Editing an antibody Fv against a halobacterial PadR family regulator

The surface covered by the starting binder ran across the target's helices, a stretch of β-strands and the loop between those strands, mixing charged side chains with small nonpolar patches. The target was a PadR family transcriptional regulator from Halobacteria, possibly just one domain of it, and the binder was an antibody Fv with a heavy chain (HC) and a light chain (LC). All structures described here, and every gain, loss or tie, were computed rather than measured.

Target sequence: MNEDTVVNDLANCTAFQRDLLWALSHDDTHNGRSVKTELNDYYGEDLDHGRLTQTLDALVESDLIAKRTHHERTTEYRLTEHGRRALSARQAWQAGHRGDTTEEGHS

Starting design: VH: QVQLQQSGAELVRPGTSVKVSCKASGYIFTDNFIEWIKQRPGQGLEWIGVIDPLKDTTNYNEKFRVKATLTADKSSSTAYMQLSSLTSDDSAVYFCARYPLYYWGQGTLVTVSA VL: DIVMTQAAPSVPVTPGESVSISCRSSKSVLDSFGSTYLFWFLQRPGQSPQVLIYRVSKRHSGVPDRFSGSGSGTAFTLRISRVEAEDVGVYYCMQDVQQPLTFGSGTRLEIK

Predicted structure:
């Protein structure tokens, strides 16, 4: 387990935290409304505002996402490089376990 | 572990300029905004402004728009604040902090004395 | 600008007892999504401010549960139960709903 710390960080995330990171996987800045809209569509339900905000705060505290300056009372978020690398590492790990051929460099 | 290390105390004359540095470590410098805060002796905290090191963009408290200039150097992971046309009102401790203000530098004392 | 007011410049407390520190904002500190961005900081003598509470009532990682925040609208309270000698310092509220970010004037905790 060399520098697999990035994958380990997602291993300790809840499923909801992982889904939230995926919703932020674009290079764009997202606000709470846009994230909620995407996750509501994914879960098929109207997510609790408090749960979403608390999860965003937790991901900021763990350096997986960055909070941006409030302009006109709007909070925005984006993945940090740490968060982006963690997602990519997990996706590669998952693809390798499916028997997909390219992600591990079979020779 | 995130750390913000500021440059040392400055004793300067009125009418001159001073540049305070804030070296970031323990994270990727361009991932987070850097904020600057002023604290005059025995007084409270005033927000000076913010820099986004990724986009090299700034926003200032109107009180400081002509007084302070914020810059960042990605290659050294260092944010800078320059204060111009110094007066005794500029004597203070100046902090840098990583937004949303969970991590603060140790402060830099600037003393403006004739 | 949103003005943050801490009416008490200092509050005395007997070690082991509890104290409350008040903060009022001149305007709402709700963002457009409905979150309330009200923070509490402690600045110990000779140190940088450190965050205690974010979003009114959420303790930052590592902050003891004897610190609690409450409030709504424009009126907010920090409560410190079972005060210890190391709690001495100046407590500031801050809003992070709009720029410029603004702090209260501070309330010094003094132990008798």
């Amino acid at each position: 387990m060399n520098e697999d710390t990035v994958v380990n960080d997602l291993a300790n995330c809840t499923a909801f935290q992982r889904d939230l990171l995926w919703a932020l996987s674009h290079d764009d800045t997202h606000n709470g409304r846009s994230v909620k809209t995407e996750l509501n569509d994914y879960y098929g339900e109207d997510l609790d505002h408090g749960r979403l905000t608390q999860t965003l705060d937790a991901l900021v505290e763990s350096d997986l996402i960055a909070k941006r300056t409030h302009h006109e009372r709007t909070t925005e978020y984006r993945l940090t490089e740490h968060g982006r690398r963690a997602l990519s590492a997990r996706q590669a790990w998952q693809a390798g376990h499916r028997g997909d051929t390219t992600e591990e460099g079979h020779s | 572990q995130v750390q913000l290390q500021q440059s040392g105390a400055e004793l300067v004359r009125p009418g001159t300029s001073v540049k305070v540095s804030c070296k970031a470590s323990g994270y990727i410098f361009t991932d987070n905004f850097i904020e600057w805060i002023k604290q005059r002796p025995g007084q409270g905290l005033e927000w000076i402004g913010v820099i986004d090191p990724l986009k090299d963009t700034t926003n200032y408290n109107e009180k400081f728009r002509v007084k302070a200039t914020l810059t960042a150097d990605k290659s050294s992971s260092t944010a800078y604040m320059q204060l111009s046309s110094l007066t005794s009102d500029d004597s203070a401790v100046y902090f840098c902090a990583r937004y949303p203000l969970y991590y603060w530098g140790q402060g830099t004392l600037v003393t403006v004395s004739a | 600008d949103i003005v943050m007011t801490q009416a008490a410049p200092s509050v005395p407390v007997t070690p082991g007892e509890s104290v409350s520190i008040s903060c009022r904002s001149s305007k709402s500190v709700l963002d457009s999504f409905g979150s309330t961005y009200l923070f509490w900081f402690l600045q110990r003598p000779g140190q940088s401010p450190q965050v205690l509470i974010y979003r009114v009532s959420k303790r930052h990682s590592g902050v003891p549960d004897r610190f609690s925040g409450s409030g709504s609208g424009t009126a907010f309270t920090l409560r410190i139960s079972r005060v210890e000698a190391e709690d001495v310092g100046v407590y500031y509220c801050m809003q992070d709903v709009q720029q410029p970010l603004t702090f209260g004037s501070g309330t010094r905790l003094e132990i008798k």

Numbering is sequential along each chain and follows no antibody scheme. Binder residues carry an HC or LC label, and unlabelled residues belong to the target. Each variant was built on the running best and compared with it.

The first variant carried LC F33→Q, in CDR-L1. The phenylalanine had rested against G32, R33, K36, H49 and L52, with a backbone hydrogen bond to H49. Should this edit be adopted, the model indicated, the target would be held more weakly. Glutamine kept only the contacts with G32 and H49, and the hydrogen bonds from LC D31 to T75 and LC Y37 to Y77 disappeared. A polar amide was probably a poor match for L52 and the hydrocarbon stems of the basic residues. The starting design stayed the running best.

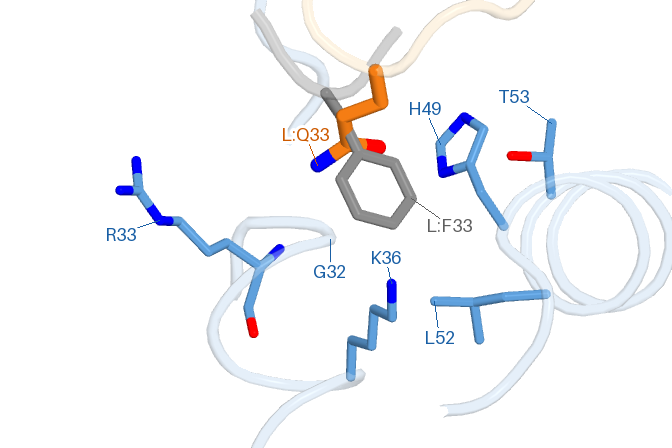
LC F33→Q near target G32, R33, K36, H49 and L52, with the old side chain in gray, the new one in orange and target residues in blue. The close-ups each come from a single predicted structure, whose polar contacts are dashed; the discussion ignores those that don't recur across predictions.

The next variant combined LC L30→V, LC S32→E and LC Y37→N, all in CDR-L1. The leucine had bonded to R73 through its backbone, the serine had hydrogen-bonded to R73 and T74, and the tyrosine had leaned on K67 and bonded to Y77. Checked in silico, the set looked like a binder upgrade and became the running best. Valine kept the backbone bond, while asparagine only grazed K67. Glutamate stayed bonded to R73, lay against T74 and reached the backbone of G32 and R33. Across the interface, HC F33 and HC L54 settled against R78, and HC D52 lost its salt bridge with R68. A carboxylate suits the exposed backbone NH groups at the start of a helix, which may have helped, but no single edit could be credited.

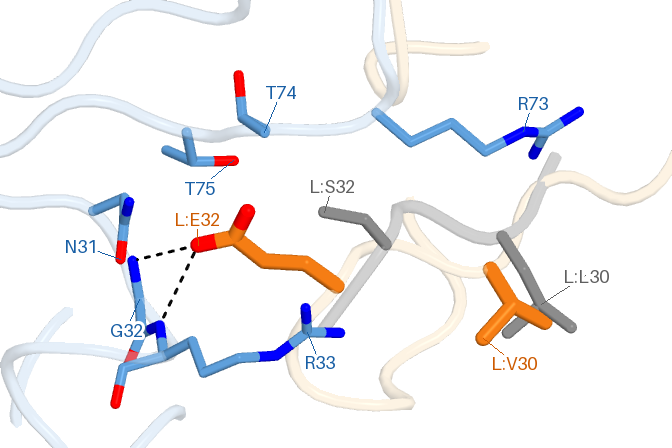
LC S32→E and LC L30→V near target N31, G32, R33, R73, T74 and T75.

LC S35→I changed a CDR-L1 serine that had only brushed H49 and T53. On this prediction, the edit would make binding weaker, and it was dropped. Isoleucine packed against T53, and LC F33 regained contact with H49, so the contacts did not explain the decline. A bulky, branched side chain may have been awkward in this part of the loop.

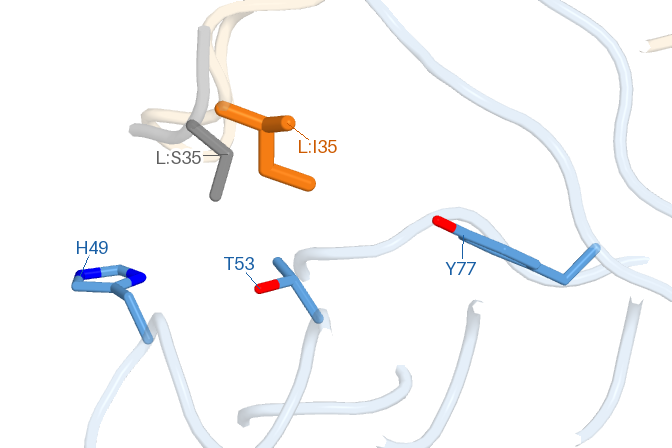
LC S35→I near target H49, T53 and Y77.

LC R55→K altered CDR-L2, where the arginine had lain against T53 and D57 and formed a salt bridge with D57, close to the like-charged K67. Computed against the running best, the outcome was negative for binding, so arginine stayed. Lysine preserved the salt bridge but lost the packing, and LC Q99 slipped off H71. The broad, flat guanidinium group apparently supplied a fit against the helix that charge alone could not replace.

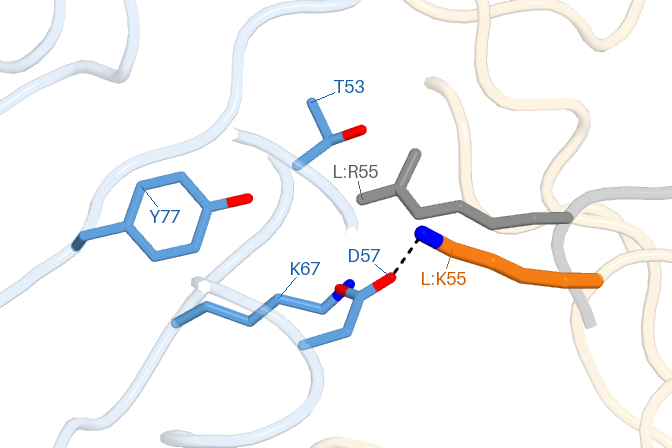
LC R55→K near target T53, D57, K67 and Y77.

HC D52→Q, LC F33→Q and LC S35→Q came together. In the running best, the CDR-H2 aspartate had formed a salt bridge with R78, the phenylalanine had covered G32, K36, L52 and L56, and the serine had sat lightly by H49 and T53. The trio was evaluated for its predicted effect on binding, and the call was strongly unfavorable. HC Q52 found no stable partner, LC Q33 touched only G32 and H49, and LC Q35 bonded to H49 and rested on T53. HC F33 and HC L54 also lost their packing on R78. Giving up both an ion pair and nonpolar contact plausibly outweighed the new hydrogen bonds, though only LC F33→Q had been tried alone. The variant was discarded.

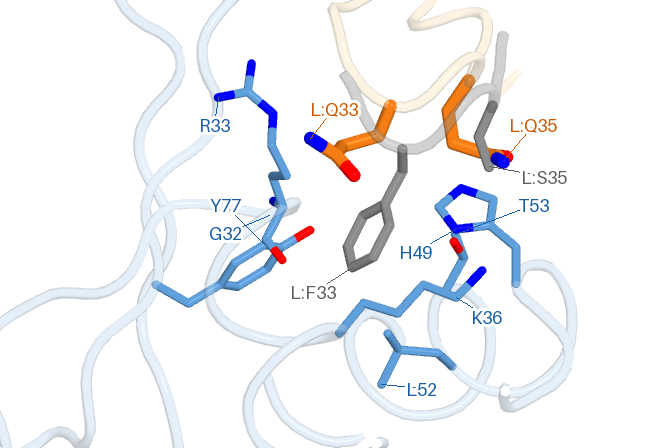
LC F33→Q and LC S35→Q near target G32, K36, H49, L52 and T53.

LC F33→L again replaced the ring lying over G32, K36, L52 and L56. Should it be adopted, the prediction ran, the target would be held more tightly, and it entered the running best. Leucine retained G32, K36 and L52 but no longer reached L56, and LC Q99 lost its packing on H71. A gain with less contact hinted that fit mattered more than reach: leucine stayed nonpolar, unlike glutamine, and may have seated more easily than a rigid ring.

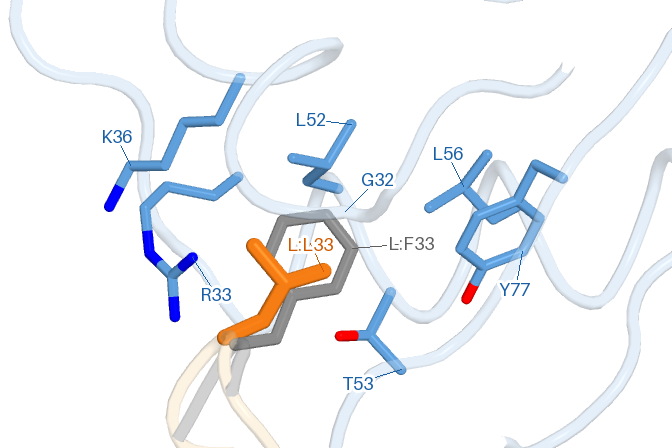
LC F33→L near target G32, K36, L52 and L56.

Another variant joined HC D31→S, HC Y99→E and LC L33→D. The CDR-H1 aspartate had lain against T80 and E81 and bonded to the E81 backbone. The CDR-H3 tyrosine had covered K67 and R68 and bonded to T69, and the leucine had touched G32, K36 and L52. Checked in silico, this looked like a major binder downgrade, and it was set aside. The complex could not be modelled reliably, so no new contacts could be read. Replacing two packing side chains with carboxylates was a plausible cause, but the edits could not be separated.

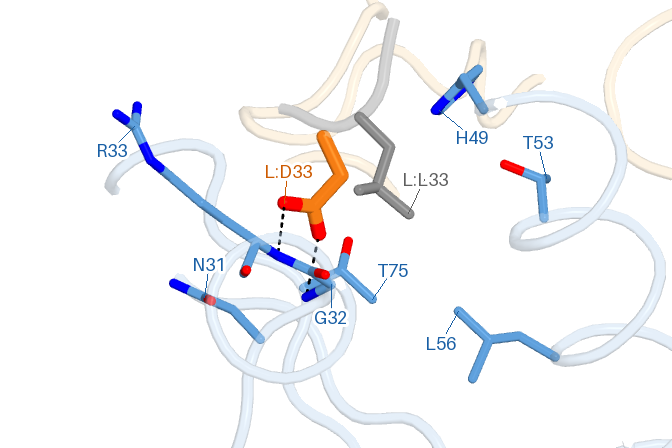
LC L33→D near target G32, R33, H49, T53 and L56.

LC Q99→L changed a CDR-L3 glutamine that had run alongside T69, H70 and H71, hydrogen-bonding to each. On this prediction, binding would be essentially no different, and glutamine was retained. Leucine packed against the same residues without the hydrogen bonds, while HC P100 gained contact with K67 and HC V50 left R68. Nonpolar contact seemingly made up for the lost bonds, which on an exposed strand must compete with water anyway.

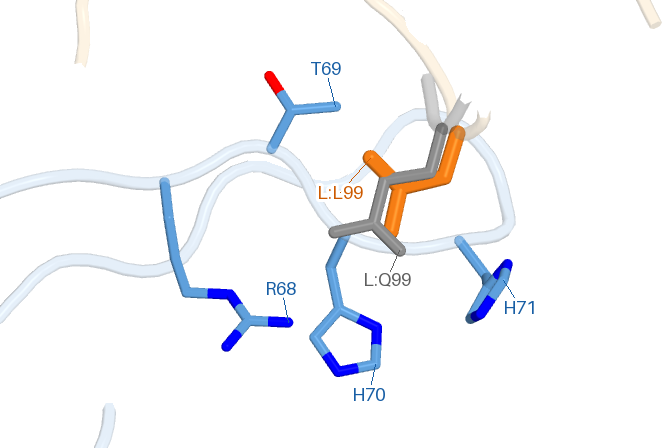
LC Q99→L near target T69, H70 and H71.

LC V30→L restored the original residue where valine had made a backbone hydrogen bond to R73. Computed against the running best, the outcome was flat for binding, and valine stayed. Leucine made the same bond, as expected for a main-chain contact. This suggested that the earlier three-edit gain had owed little to position 30.

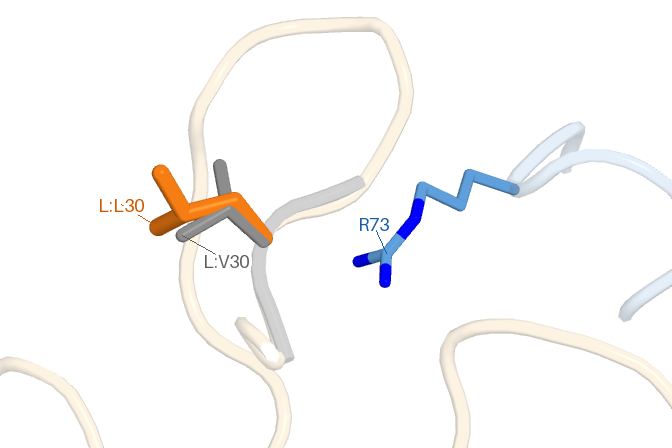
LC V30→L near target R73.

HC D31→R, HC T57→Y and LC D96→S were then applied together. HC D31 had contacted T80 and E81, the CDR-H2 threonine had skimmed R68, and the CDR-L3 aspartate had bonded to T69 through both backbone and side chain. The set was evaluated for its predicted effect on binding, and the call was strongly unfavorable. Arginine formed a salt bridge with D63 and lay against T80, E81 and H82, but tyrosine made no lasting contact and serine kept only the backbone bond. LC E32 lost a salt bridge it had by then formed with R33, and LC Q99 lost its backbone pairing with H70. The new ion pair apparently could not offset these scattered losses, though the blame could not be assigned to one edit. None was kept.

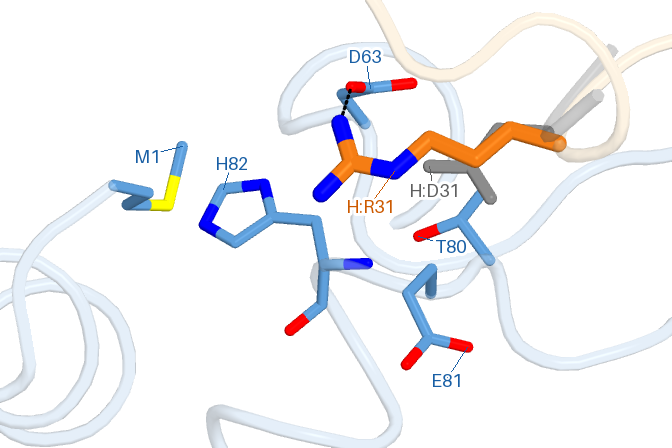
HC D31→R near target D63, T80, E81 and H82.

LC S28→G removed the side chain of a CDR-L1 serine whose backbone had bonded to R73. Should it be adopted, the model indicated, the target would be held about equally tightly, so serine remained. Glycine preserved the bond, suggesting that the hydroxyl had contributed little.

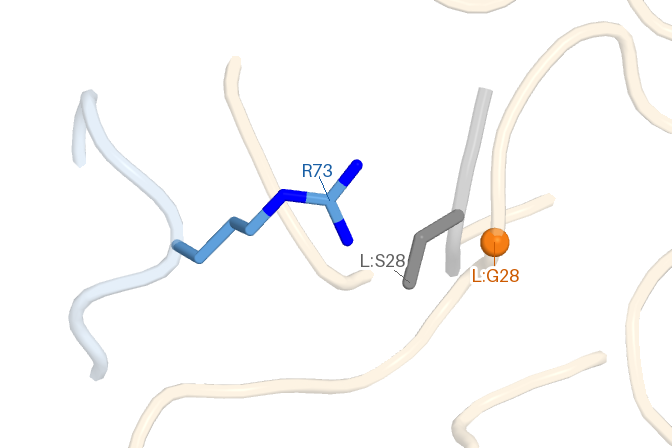
LC S28→G near target R73.

LC L33→Y replaced the leucine lying on G32, K36 and L52. Checked in silico, it looked like a binder downgrade and was not kept. Tyrosine bonded to the G32 backbone and touched G32, L52, L56 and Y77, but left K36. The hydrogen bonds from LC G34 to H49 and LC Q99 to H71 were also lost. As with phenylalanine, reaching L56 brought no net benefit, perhaps because a ring disturbed the seating of the loop.

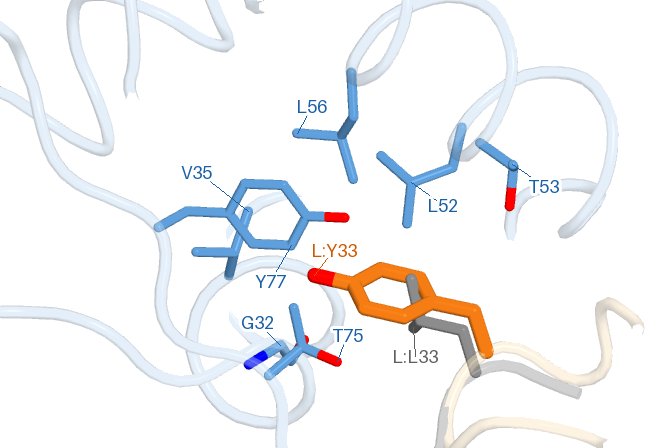
LC L33→Y near target G32, L52, L56 and Y77.

HC N32→I changed a CDR-H1 asparagine that had only faint contact with D63, A66 and R78. On this prediction, the edit would make binding stronger, and it joined the running best. Isoleucine itself merely grazed D63, A66 and T80, but HC I28 now packed against H82 and HC F33 against A66, while HC V50 lost R68. The benefit was probably indirect, with the nonpolar side chain helping to position its neighbours.

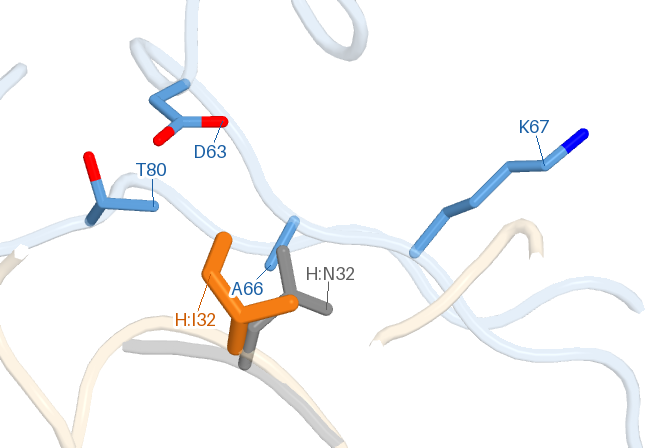
HC N32→I near target D63, A66, K67 and T80.

HC I32→V shortened that isoleucine, with its light contacts to D63, A66 and T80, by one carbon. Computed against the running best, the outcome was negative for binding, so isoleucine stayed. Valine had no persistent contact with the target. Nonpolar character alone was evidently not enough, and the extra length may have been needed to fill the space.

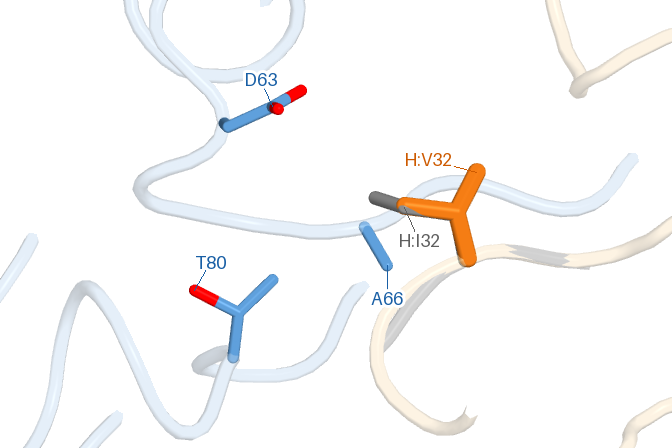
HC I32→V near target D63, A66 and T80.

LC S35→A removed the hydroxyl from a serine that by now both packed against and hydrogen-bonded to T53. It was evaluated for its predicted effect on binding, and the call was neutral, leaving serine in place. Alanine still touched T53, although LC G34 lost its bond to H49. Taken with the isoleucine result, this suggested that small size mattered more here than the hydroxyl.

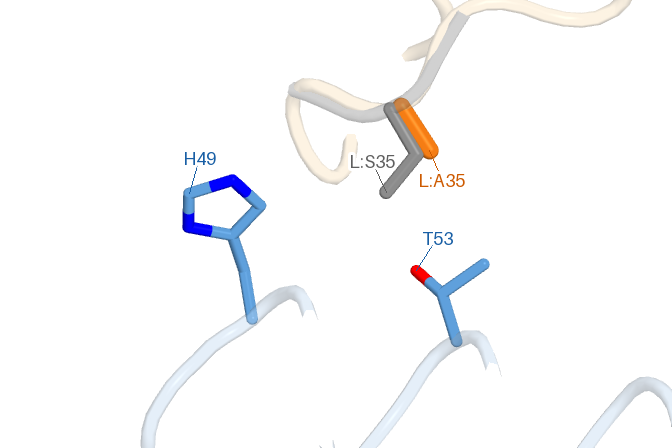
LC S35→A near target H49 and T53.

The overall best design carried HC N32→I with LC L30→V, LC S32→E, LC F33→L and LC Y37→N. It was predicted to bind far better than the start, with a confidently modelled interface.

Final design: VH: QVQLQQSGAELVRPGTSVKVSCKASGYIFTDIFIEWIKQRPGQGLEWIGVIDPLKDTTNYNEKFRVKATLTADKSSSTAYMQLSSLTSDDSAVYFCARYPLYYWGQGTLVTVSA VL: DIVMTQAAPSVPVTPGESVSISCRSSKSVVDELGSTNLFWFLQRPGQSPQVLIYRVSKRHSGVPDRFSGSGSGTAFTLRISRVEAEDVGVYYCMQDVQQPLTFGSGTRLEIK

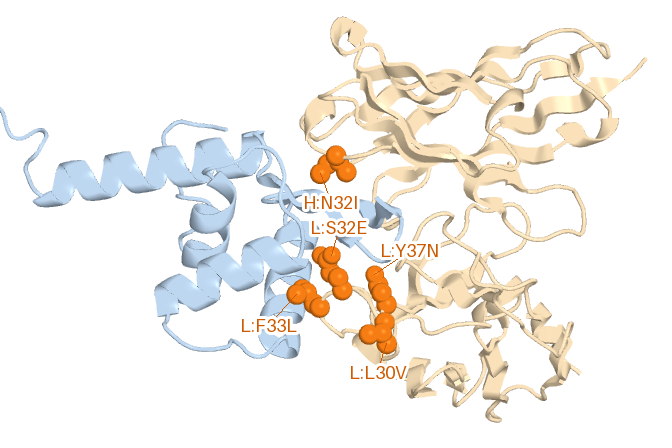
The whole final complex, with the target in pale blue, the binder in pale orange and side chains that differ from the start as orange spheres.

For this target, the predictions favored a compact nonpolar residue on the G32, K36 and L52 patch, with leucine at LC 33 preferred to rings or glutamine. They favored arginine over lysine at LC 55 against T53 and D57, a small residue at LC 35, and isoleucine over asparagine or valine at HC 32. The best model also placed LC E32 at G32 and R33, HC D31 at T80 and E81, HC D52 at R78, HC Y99 along K67 to T69, and LC D96 at T69. These were changed only in groups, so their individual worth remained uncertain. LC 28 and LC 30, which held R73 through their backbones, tolerated the swaps tried, as did LC 99. The predictions argued against bulk at LC 35, polar replacements at LC 33, and sets of edits that gave up established packing or salt bridges, even when new contacts appeared in return.